# Fitting an antibody to ribosomal protein L17

The surface this antibody Fv covers is a patch of helix, strand and loop, rich in charged side chains, on 50S ribosomal protein L17 from Pseudomonadota. Every structure and binding outcome here is computed, not measured.

Target: MRHGHRGRKFGRKRSQRKALLTGLASSLVRYEQIRTTLAKAKDIRPIVEKLVTVGKKGDLAATRRAFSILRDNELVKKLSILGDRYKTRHGGYTRIMKAGFRYGDMAPMAIIEFIDRDPNAKPKKPAEATDSGADEATTKSVEAAAS

Starting design: VH: QVQLQQSDAELVKPGASVKISCKASGYTDTAYSIHWVKQKPEQGLEWIGYIDPDSGYTKYNEKFKGKATLTADKSSSTAYMQLNSLTSEDSAVYFCKMLAHHYWGQGTTLTVSS VL: DIVMTQSQKFMSTSLGNRVSVTCKASQNVGISLAWFQQKPGQSPKTLIYSASVRHSGVPDRFTGSGSGTDFTLTINNVQSEDLAEYFCQQHYSTPFTFGGGTKLEIK

Computed backbone of the complex, before any changes:
């Protein structure tokens, strides 16, 4: 009884976490700077950097691979632009900066951003806050701090 | 904003060497590639090579191997191009350029005169 | 080496017109193509990168289009300050070659 539900719950938890990380990775690709927990920033960094490396290749197989992760044609097109920006770079494309602690649970917070980010990649007014959770990216507040 | 500041114009004799600098400002991070471009008035633009200051990796246009040597100082956000065994054919304006957002330096005029 | 060809060396137009500057690559370069404007005695200024992305501060009347081998820089509503030379460059494969340039004159 317990173990059957626990197994199904583990599968759902893995799927829910994958969806969360994919959503955060998509936000980072779209806006080039996000604020989230330090743990989530560290988890999405390798995902995003792999996607940029795929974008550098620019062939059909790379396009299909990127789409299988992001499920958004506009983000796949954005990856081509990011791949082009970092065409000759031989290092990481992102950085993580510690950004204090979240009220309530004291979760360590971070800003993750692209090196040489486009500051004009900012979200539209409050549409970015479409209920992705308290630790989801708030590019608007990060932009205000950065400027 | 990112700015690329190059060293001043140089007047040198044939056979000499020169070292042109390119300092990036507006960033504290030197993790972007710096490219070098040659321009002569009657000959278009030629790409010389690039350096990744973070890794030290360089790539050269074959035409400029042995002529140009690219180096960088990560701590000062400065890239350098040394040109050796100068001849009148090396008289040109030399630009540095950051690929990521295609920012250009102001150019350094090199005159090789007898 | 990838050869970048700008077939028109000179173009002449009037204020307010639309002009198109073309650039052809000898091989597929994807979107790794940039457009630069250069005025006499000045360094190049980036207009467009990644084939179609407008650089910061560049007026909306400049647009880039194309991918693969055929690229176009379109200047709408040409202004007197657009008197310049326009270059393309591919940065898909080294050496990163430039087009020969197109000088725009305004009558």
């Amino acid at each position: 009884m317990r173990h059957g539900h626990r197994g199904r719950k583990f599968g759902r938890k893995r799927s829910q976490r994958k969806a969360l990380l994919t959503g955060l990775a998509s936000s980072l690709v779209r806006y080039e700077q996000i604020r989230t927990t330090l743990a989530k920033a560290k988890d999405i960094r390798p995902i995003v950097e792999k996607l940029v490396t795929v974008g550098k290749k620019g062939d059909l197989a790379a396009t299909r691979r990127a789409f299988s992760i992001l499920r958004d044609n506009e983000l796949v097109k954005k990856l081509s632009i990011l791949g082009d920006r970092y065409k000759t770079r031989h290092g990481g494309y992102t950085r993580i900066m510690k950004a204090g602690f979240r009220y309530g649970d004291m979760a360590p917070m971070a800003i993750i951003e692209f090196i040489d980010r486009d500051p004009n990649a900012k979200p539209k007014k409050p549409a970015e806050a479409t209920d992705s959770g308290a630790d989801e990216a708030t590019t608007k507040s990060v932009e205000a701090a950065a400027s | 904003q990112v700015q690329l500041q190059q060293s001043d114009a140089e007047l040198v004799k044939p056979g000499a060497s020169v070292k042109i600098s390119c300092k990036a400002s507006g960033y504290t991070d030197t993790a972007y590639s710096i490219h070098w471009v040659k321009q002569k008035p009657e000959q278009g633009l030629e790409w010389i090579g690039y350096i990744d200051p973070d890794s030290g990796y360089t790539k050269y246009n074959e035409k400029f191997k042995g002529k140009a040597t690219l180096t960088a100082d990560k701590s000062s956000s400065t890239a350098y191009m040394q040109l050796n065994s100068l001849t009148s054919e090396d008289s040109a304006v030399y630009f540095c350029k950051m690929l990521a957002h295609h920012y250009w330096g102001q150019g350094t005029t090199l005159t090789v005169s007898s | 080496d990838i050869v970048m060809t700008q077939s028109q060396k000179f173009m002449s137009t009037s204020l307010g017109n639309r002009v198109s500057v073309t650039c052809k690559a000898s091989q597929n370069v994807g979107i790794s193509l940039a457009w630069f404007q250069q005025k006499p005695g000045q360094s190049p200024k980036t207009l467009i990168y990644s084939a179609s992305v407008r650089h910061s501060g560049v007026p909306d009347r400049f647009t880039g289009s194309g991918s693969g081998t055929d690229f176009t820089l379109t200047i709408n509503n040409v202004q007197s300050e657009d008197l310049a030379e326009y270059f393309c460059q591919q940065h898909y494969s080294t050496p990163f070659t430039f087009g020969g340039g197109t000088k725009l004159e305004i009558k």

H: and L: mark the binder's heavy and light chains, each numbered sequentially; unprefixed residues are the target's. At the start, the light chain covers the helix bearing I81 and D84, while the heavy chain reaches T88, R95 and D116. Each mutant is compared with the working design, the best so far.

## Mutant 1

True or false: H:S33T with L:Y92S weakens predicted binding.

Result: False, it strengthens it, and this becomes the working design. In CDR-H1, threonine keeps serine's hydrogen bond to T88 and also packs against it, plausibly through its extra methyl group. H:A31 gains contact with I115. Position L:92, in CDR-L3, only grazes K87 before and after.

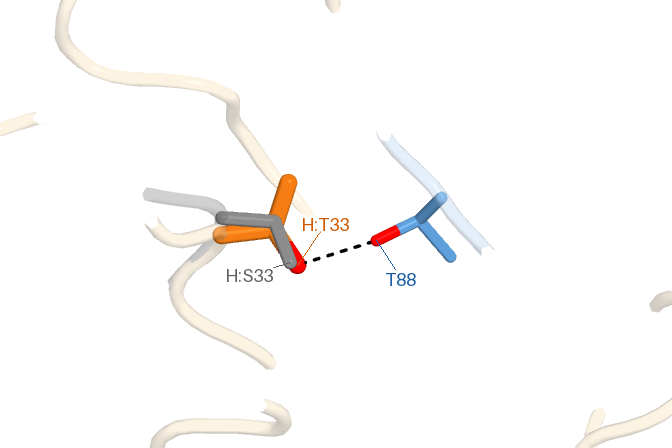
H:S33T beside T88, with the old side chain gray, the new one orange and target residues blue. Only one of the repeated predictions is pictured each time, with dashes for its possible hydrogen bonds; some don't hold up in repeat predictions, and the text doesn't count them.

## Mutant 2

Do H:A100H and L:F96P help or harm predicted binding?

Result: They help, and both are kept. In CDR-H3, alanine lay against D116, whereas the larger histidine packs against R85. Proline gives up phenylalanine's contact with T88. The binder shifts: H:D29 loses its R95 salt bridge, and H:A31 trades a backbone hydrogen bond to R89 for bonds to E113 and the D116 backbone. The new seating may matter more than either side chain.

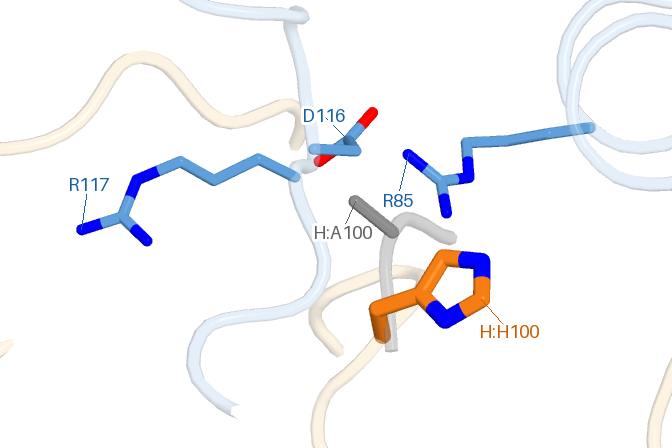
H:A100H near R85, D116 and R117, with the old binder laid onto the new pose.

## Mutant 3

Do H:T33H, H:D54Q and L:S56T make this a weaker binder in the model?

Result: Yes, much weaker, so they are dropped. In the working design H:T33 now hydrogen-bonds to D116; histidine, perhaps too bulky there, merely brushes T88 and R89. Neutral glutamine loses the salt bridge from H:D54, in CDR-H2, to R95. L:T56 preserves a hydrogen bond to N120, but the pose moves and H:A31 loses its backbone bonds.

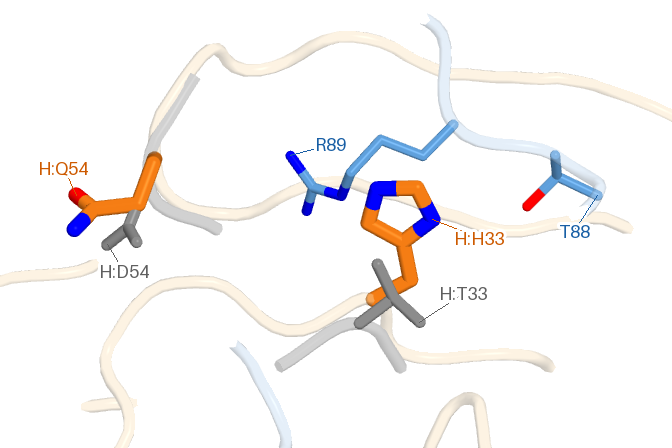
H:T33H and H:D54Q with T88 and R89, the old binder laid onto the new pose.

## Mutant 4

Is predicted binding better after H:D52Y and H:L99S, or not?

Result: It is worse, and the working design stays. Tyrosine exchanges a salt bridge with R89 for a hydrogen bond to T88, while serine loses leucine's packing on D116. The binder shifts, again breaking the backbone bonds of H:A31. H:D29 regains R95, apparently without making up the loss.

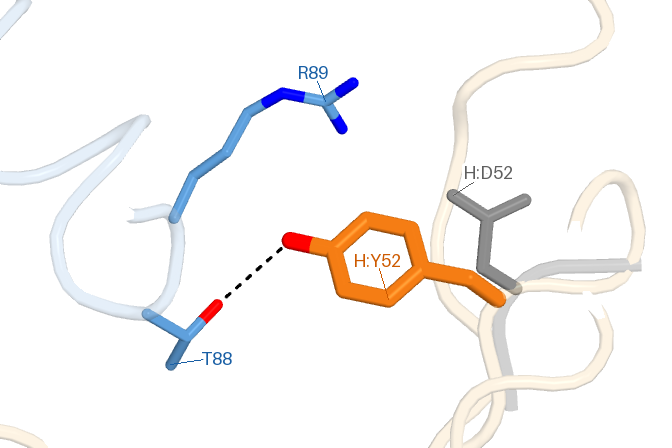
H:D52Y with T88 and R89, the old binder laid onto the new pose.

## Mutant 5

How do H:T30Y, H:Y32L and L:S50T affect the computed favourability of binding?

Result: It falls sharply, and none is kept. H:Y30 packs against E113 and R117, which threonine only skimmed, and H:32 stays marginal. In CDR-L2, threonine retains the hydrogen bond to D84 and adds packing on I81 and D84, although L:I31 loses D84. These contacts do not explain so large a decline.

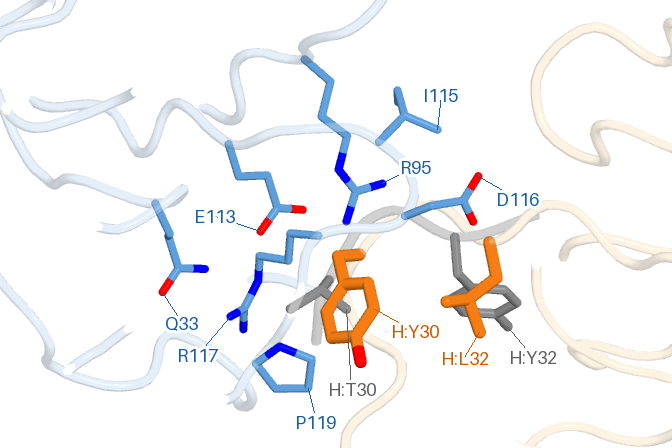
H:T30Y and H:Y32L amid target residues including E113, D116 and R117.

## Mutant 6

Should we expect H:Y27S, H:H101P, H:H102G and L:L33V to boost binding?

Result: Yes, a boost is predicted, and all carry forward. H:H101 had no steady contact, whereas proline packs against P119, and neighbouring H:H100 gains packing on D116 and D118. A rigid proline followed by a flexible glycine may reshape CDR-H3 favourably. The other changed positions hardly engage the target before or after.

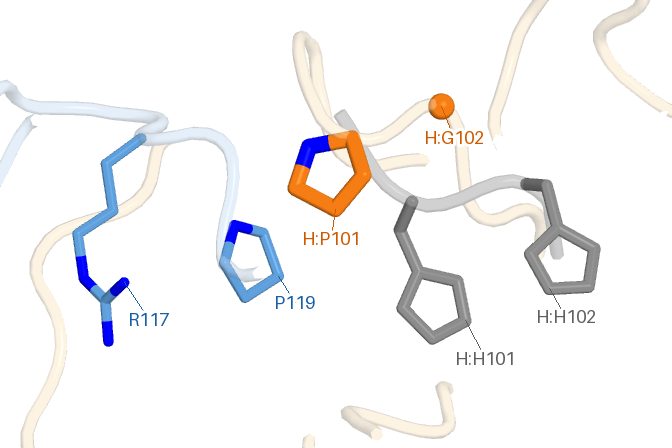
H:H101P and H:H102G near R117 and P119.

## Mutant 7

True or false: H:P101G, L:S32A, L:S50D and L:S56G weaken predicted binding.

Result: True, severely, and they are discarded. No reliable pose emerges, so only the old contacts can guide us. The changes remove the proline at P119 and the hydroxyls bonding to D84 and N120. Aspartate at L:50 would also face D84, probably repelling it.

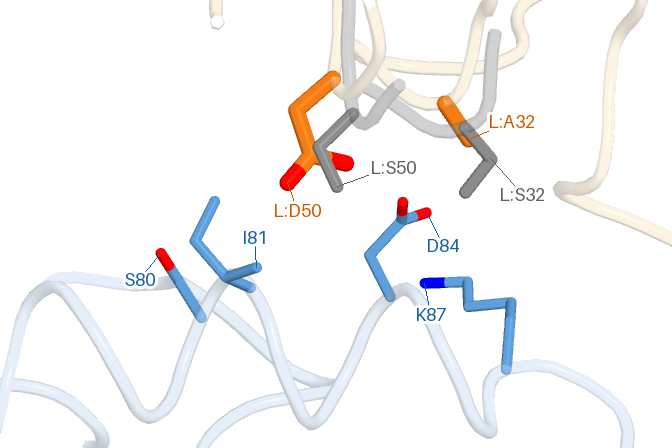
L:S50D and L:S32A laid onto the earlier pose, near S80, I81, D84 and K87.

## Mutant 8

Do H:Y50Q, H:P53M and H:L99S help or harm modelled binding?

Result: They help, giving a new working design. The contacts do not show why: H:Q50 and H:M53 make no steady contact, H:T33, H:S99 and H:H100 lose packing on D116, and H:A31 loses its bond to E113. Since H:L99S also appeared in mutant 4, H:D52Y looks the likelier culprit there, though the backgrounds differ.

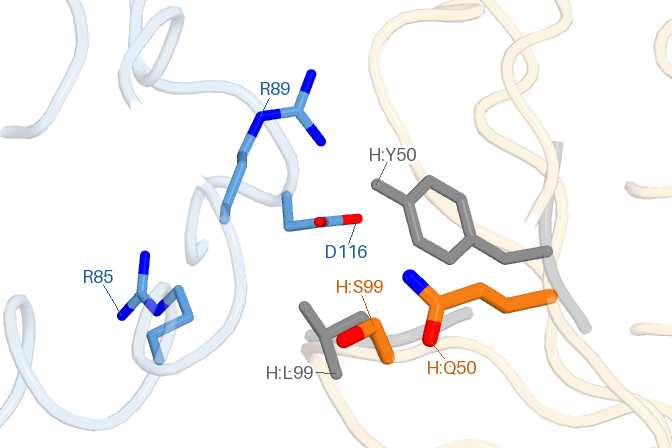
H:L99S and H:Y50Q with R85, R89 and D116.

## Mutant 9

Do H:A31G and H:D54G make this a weaker binder in the model?

Result: No, it is about the same, and the working design stands. H:G31 loses packing on R95 and I115 but keeps the backbone bond with D116, which needs no side chain. The H:D54 salt bridge to R95 disappears, while H:K59 gains a hydrogen bond to T88. That bridge seems dispensable, casting more suspicion on H:T33H in mutant 3.

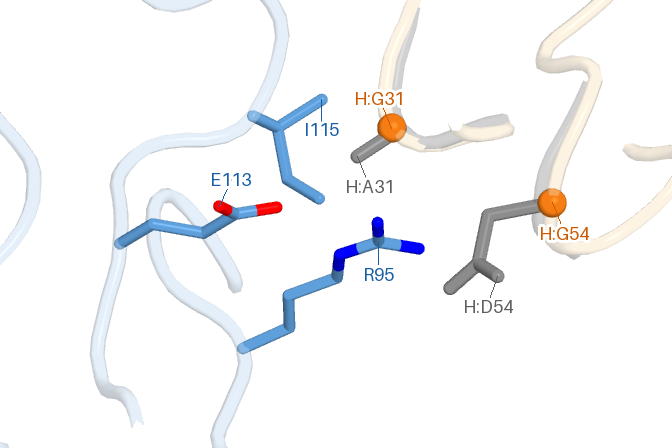
H:A31G and H:D54G near R95, E113 and I115.

## Mutant 10

Is predicted binding better after H:S99D, L:I31V, L:S50E and L:S92Y, or not?

Result: It is far worse, with no dependable pose, and the set is dropped. L:S50 hydrogen-bonded to D84 and H:S99 lay near D116, so each new acid would probably meet a like charge. Valine also shortens a side chain that packed on D84, and tyrosine restores bulk near K87 and T88.

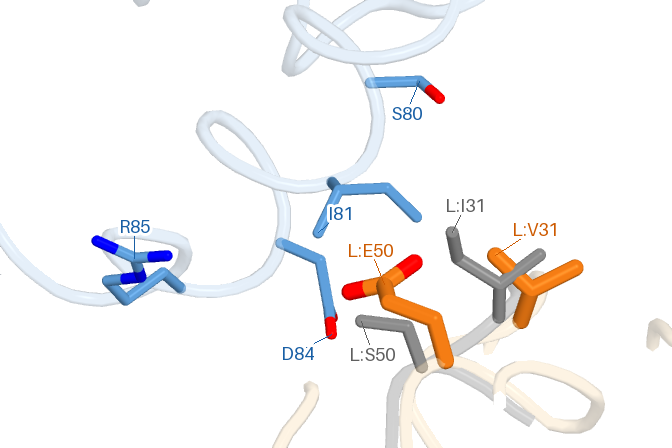
L:S50E and L:I31V laid onto the earlier pose, near S80, I81, D84 and R85.

## Mutant 11

How do H:A31N, H:S99D, H:H100A and L:H91Q affect the computed favourability of binding?

Result: It drops steeply, so none is retained. The model finds no convincing pose. Alanine cannot reproduce the hydrogen bonds from H:H100 to R85 and D118, and glutamine replaces a histidine bonded to D84. Asparagine may crowd R95 and I115, and an acid again sits near D116. The blame cannot be apportioned.

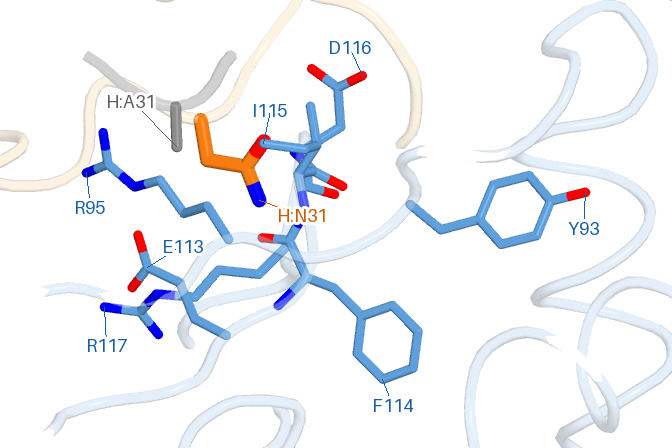
H:A31N laid onto the earlier pose, among residues including R95, I115 and D116.

## Mutant 12

Should we expect H:Y32H, H:D54Y, H:H100Y and L:H91N to boost binding?

Result: No, expect a large decline; the working design stays. H:Y100 packs broadly but loses histidine's hydrogen bonds to R85 and D118. The shorter L:N91 no longer bonds to D84, and H:Y54 replaces the R95 salt bridge with packing. H:H32 gains I115 and a backbone bond to D116, yet the added contact seems a poor substitute for the lost polar pairings.

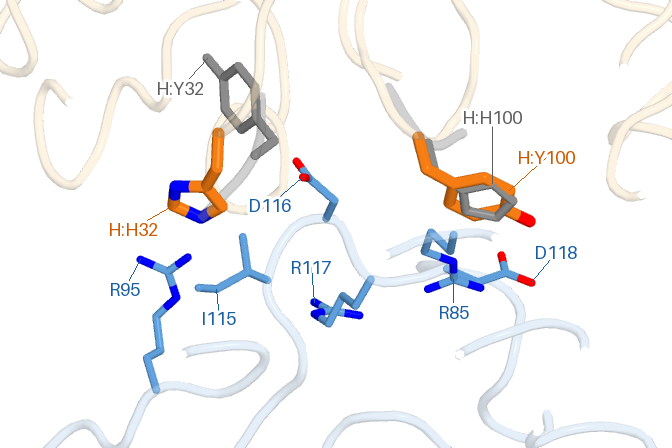
H:H100Y and H:Y32H with target residues including R85, I115, D116 and D118.

## Mutant 13

True or false: H:D29T with H:T30S weakens predicted binding.

Result: False; it barely shifts, and the pair is not adopted. Threonine loses the salt bridge H:D29 makes with R95 in the working design. H:S30 hydrogen-bonds to that arginine instead, and H:K59 bonds to T88, which may compensate.

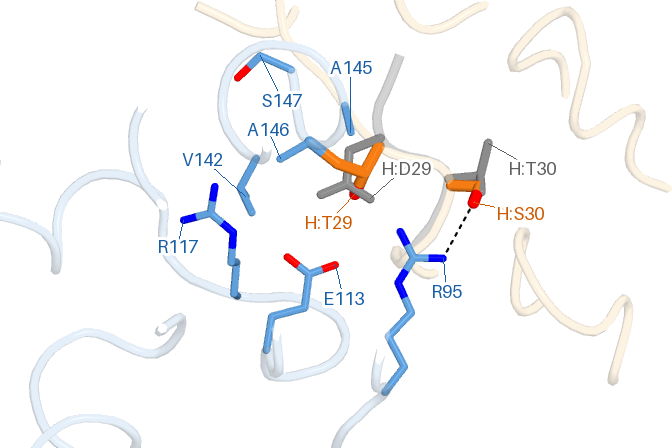
H:D29T and H:T30S with target residues including R95, E113 and R117.

## Mutant 14

Do H:A31D and L:Y49S help or harm predicted binding?

Result: They harm it greatly and are rejected. H:D31 still touches I115 but loses R95 and the backbone bond with D116. H:T33 also lets go of D116, and H:D54 of R95. A carboxylate may fit poorly so near E113 and D116. Framework residue L:Y49 only brushed I81 and D118, but its replacement could contribute.

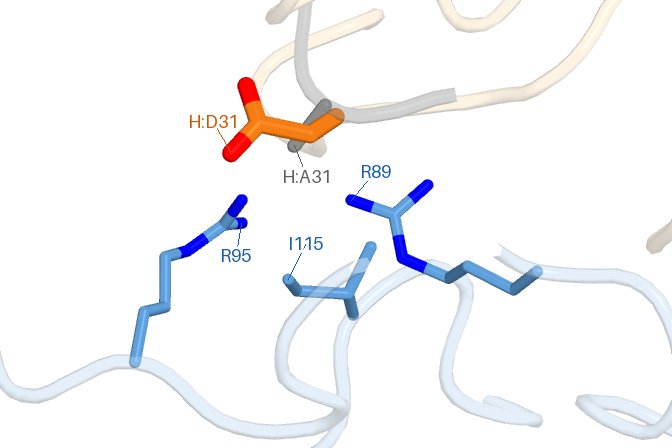
H:A31D near R89, R95 and I115, with the old binder laid onto the new pose.

## What this target wants

The best design is mutant 8, which accumulates the changes of mutants 1, 2, 6 and 8. It has a confidently modelled interface and is predicted to bind far better than the start.

Final design: VH: QVQLQQSDAELVKPGASVKISCKASGSTDTAYTIHWVKQKPEQGLEWIGQIDMDSGYTKYNEKFKGKATLTADKSSSTAYMQLNSLTSEDSAVYFCKMSHPGYWGQGTTLTVSS VL: DIVMTQSQKFMSTSLGNRVSVTCKASQNVGISVAWFQQKPGQSPKTLIYSASVRHSGVPDRFTGSGSGTDFTLTINNVQSEDLAEYFCQQHSSTPPTFGGGTKLEIK

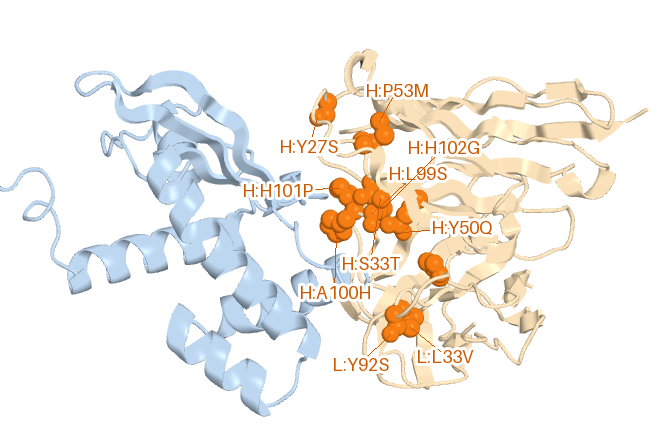
The final complex, with the target pale blue, the binder pale orange and side chains that differ from the start as orange spheres.

The predictions favor hydrogen-bond donors facing the target's aspartates: L:S32, L:S50 and L:H91 at D84, H:T33 at D116, and H:H100 at D118 and R85. They favor a small residue at H:31, alanine or glycine, whose backbone pairs with D116. H:P101 against P119 and L:V53 against I81 supply nonpolar packing.

Acids suit the target's arginines. H:D52 at R89 appears worth keeping, whereas H:D29 and H:D54 at R95 could each be lost with little predicted effect.

The predictions argue against acids at L:50, H:99 or H:31, bulk at H:33, and replacing H:H100 or L:H91. Because every mutant combines changes, these single-position lessons remain inferences.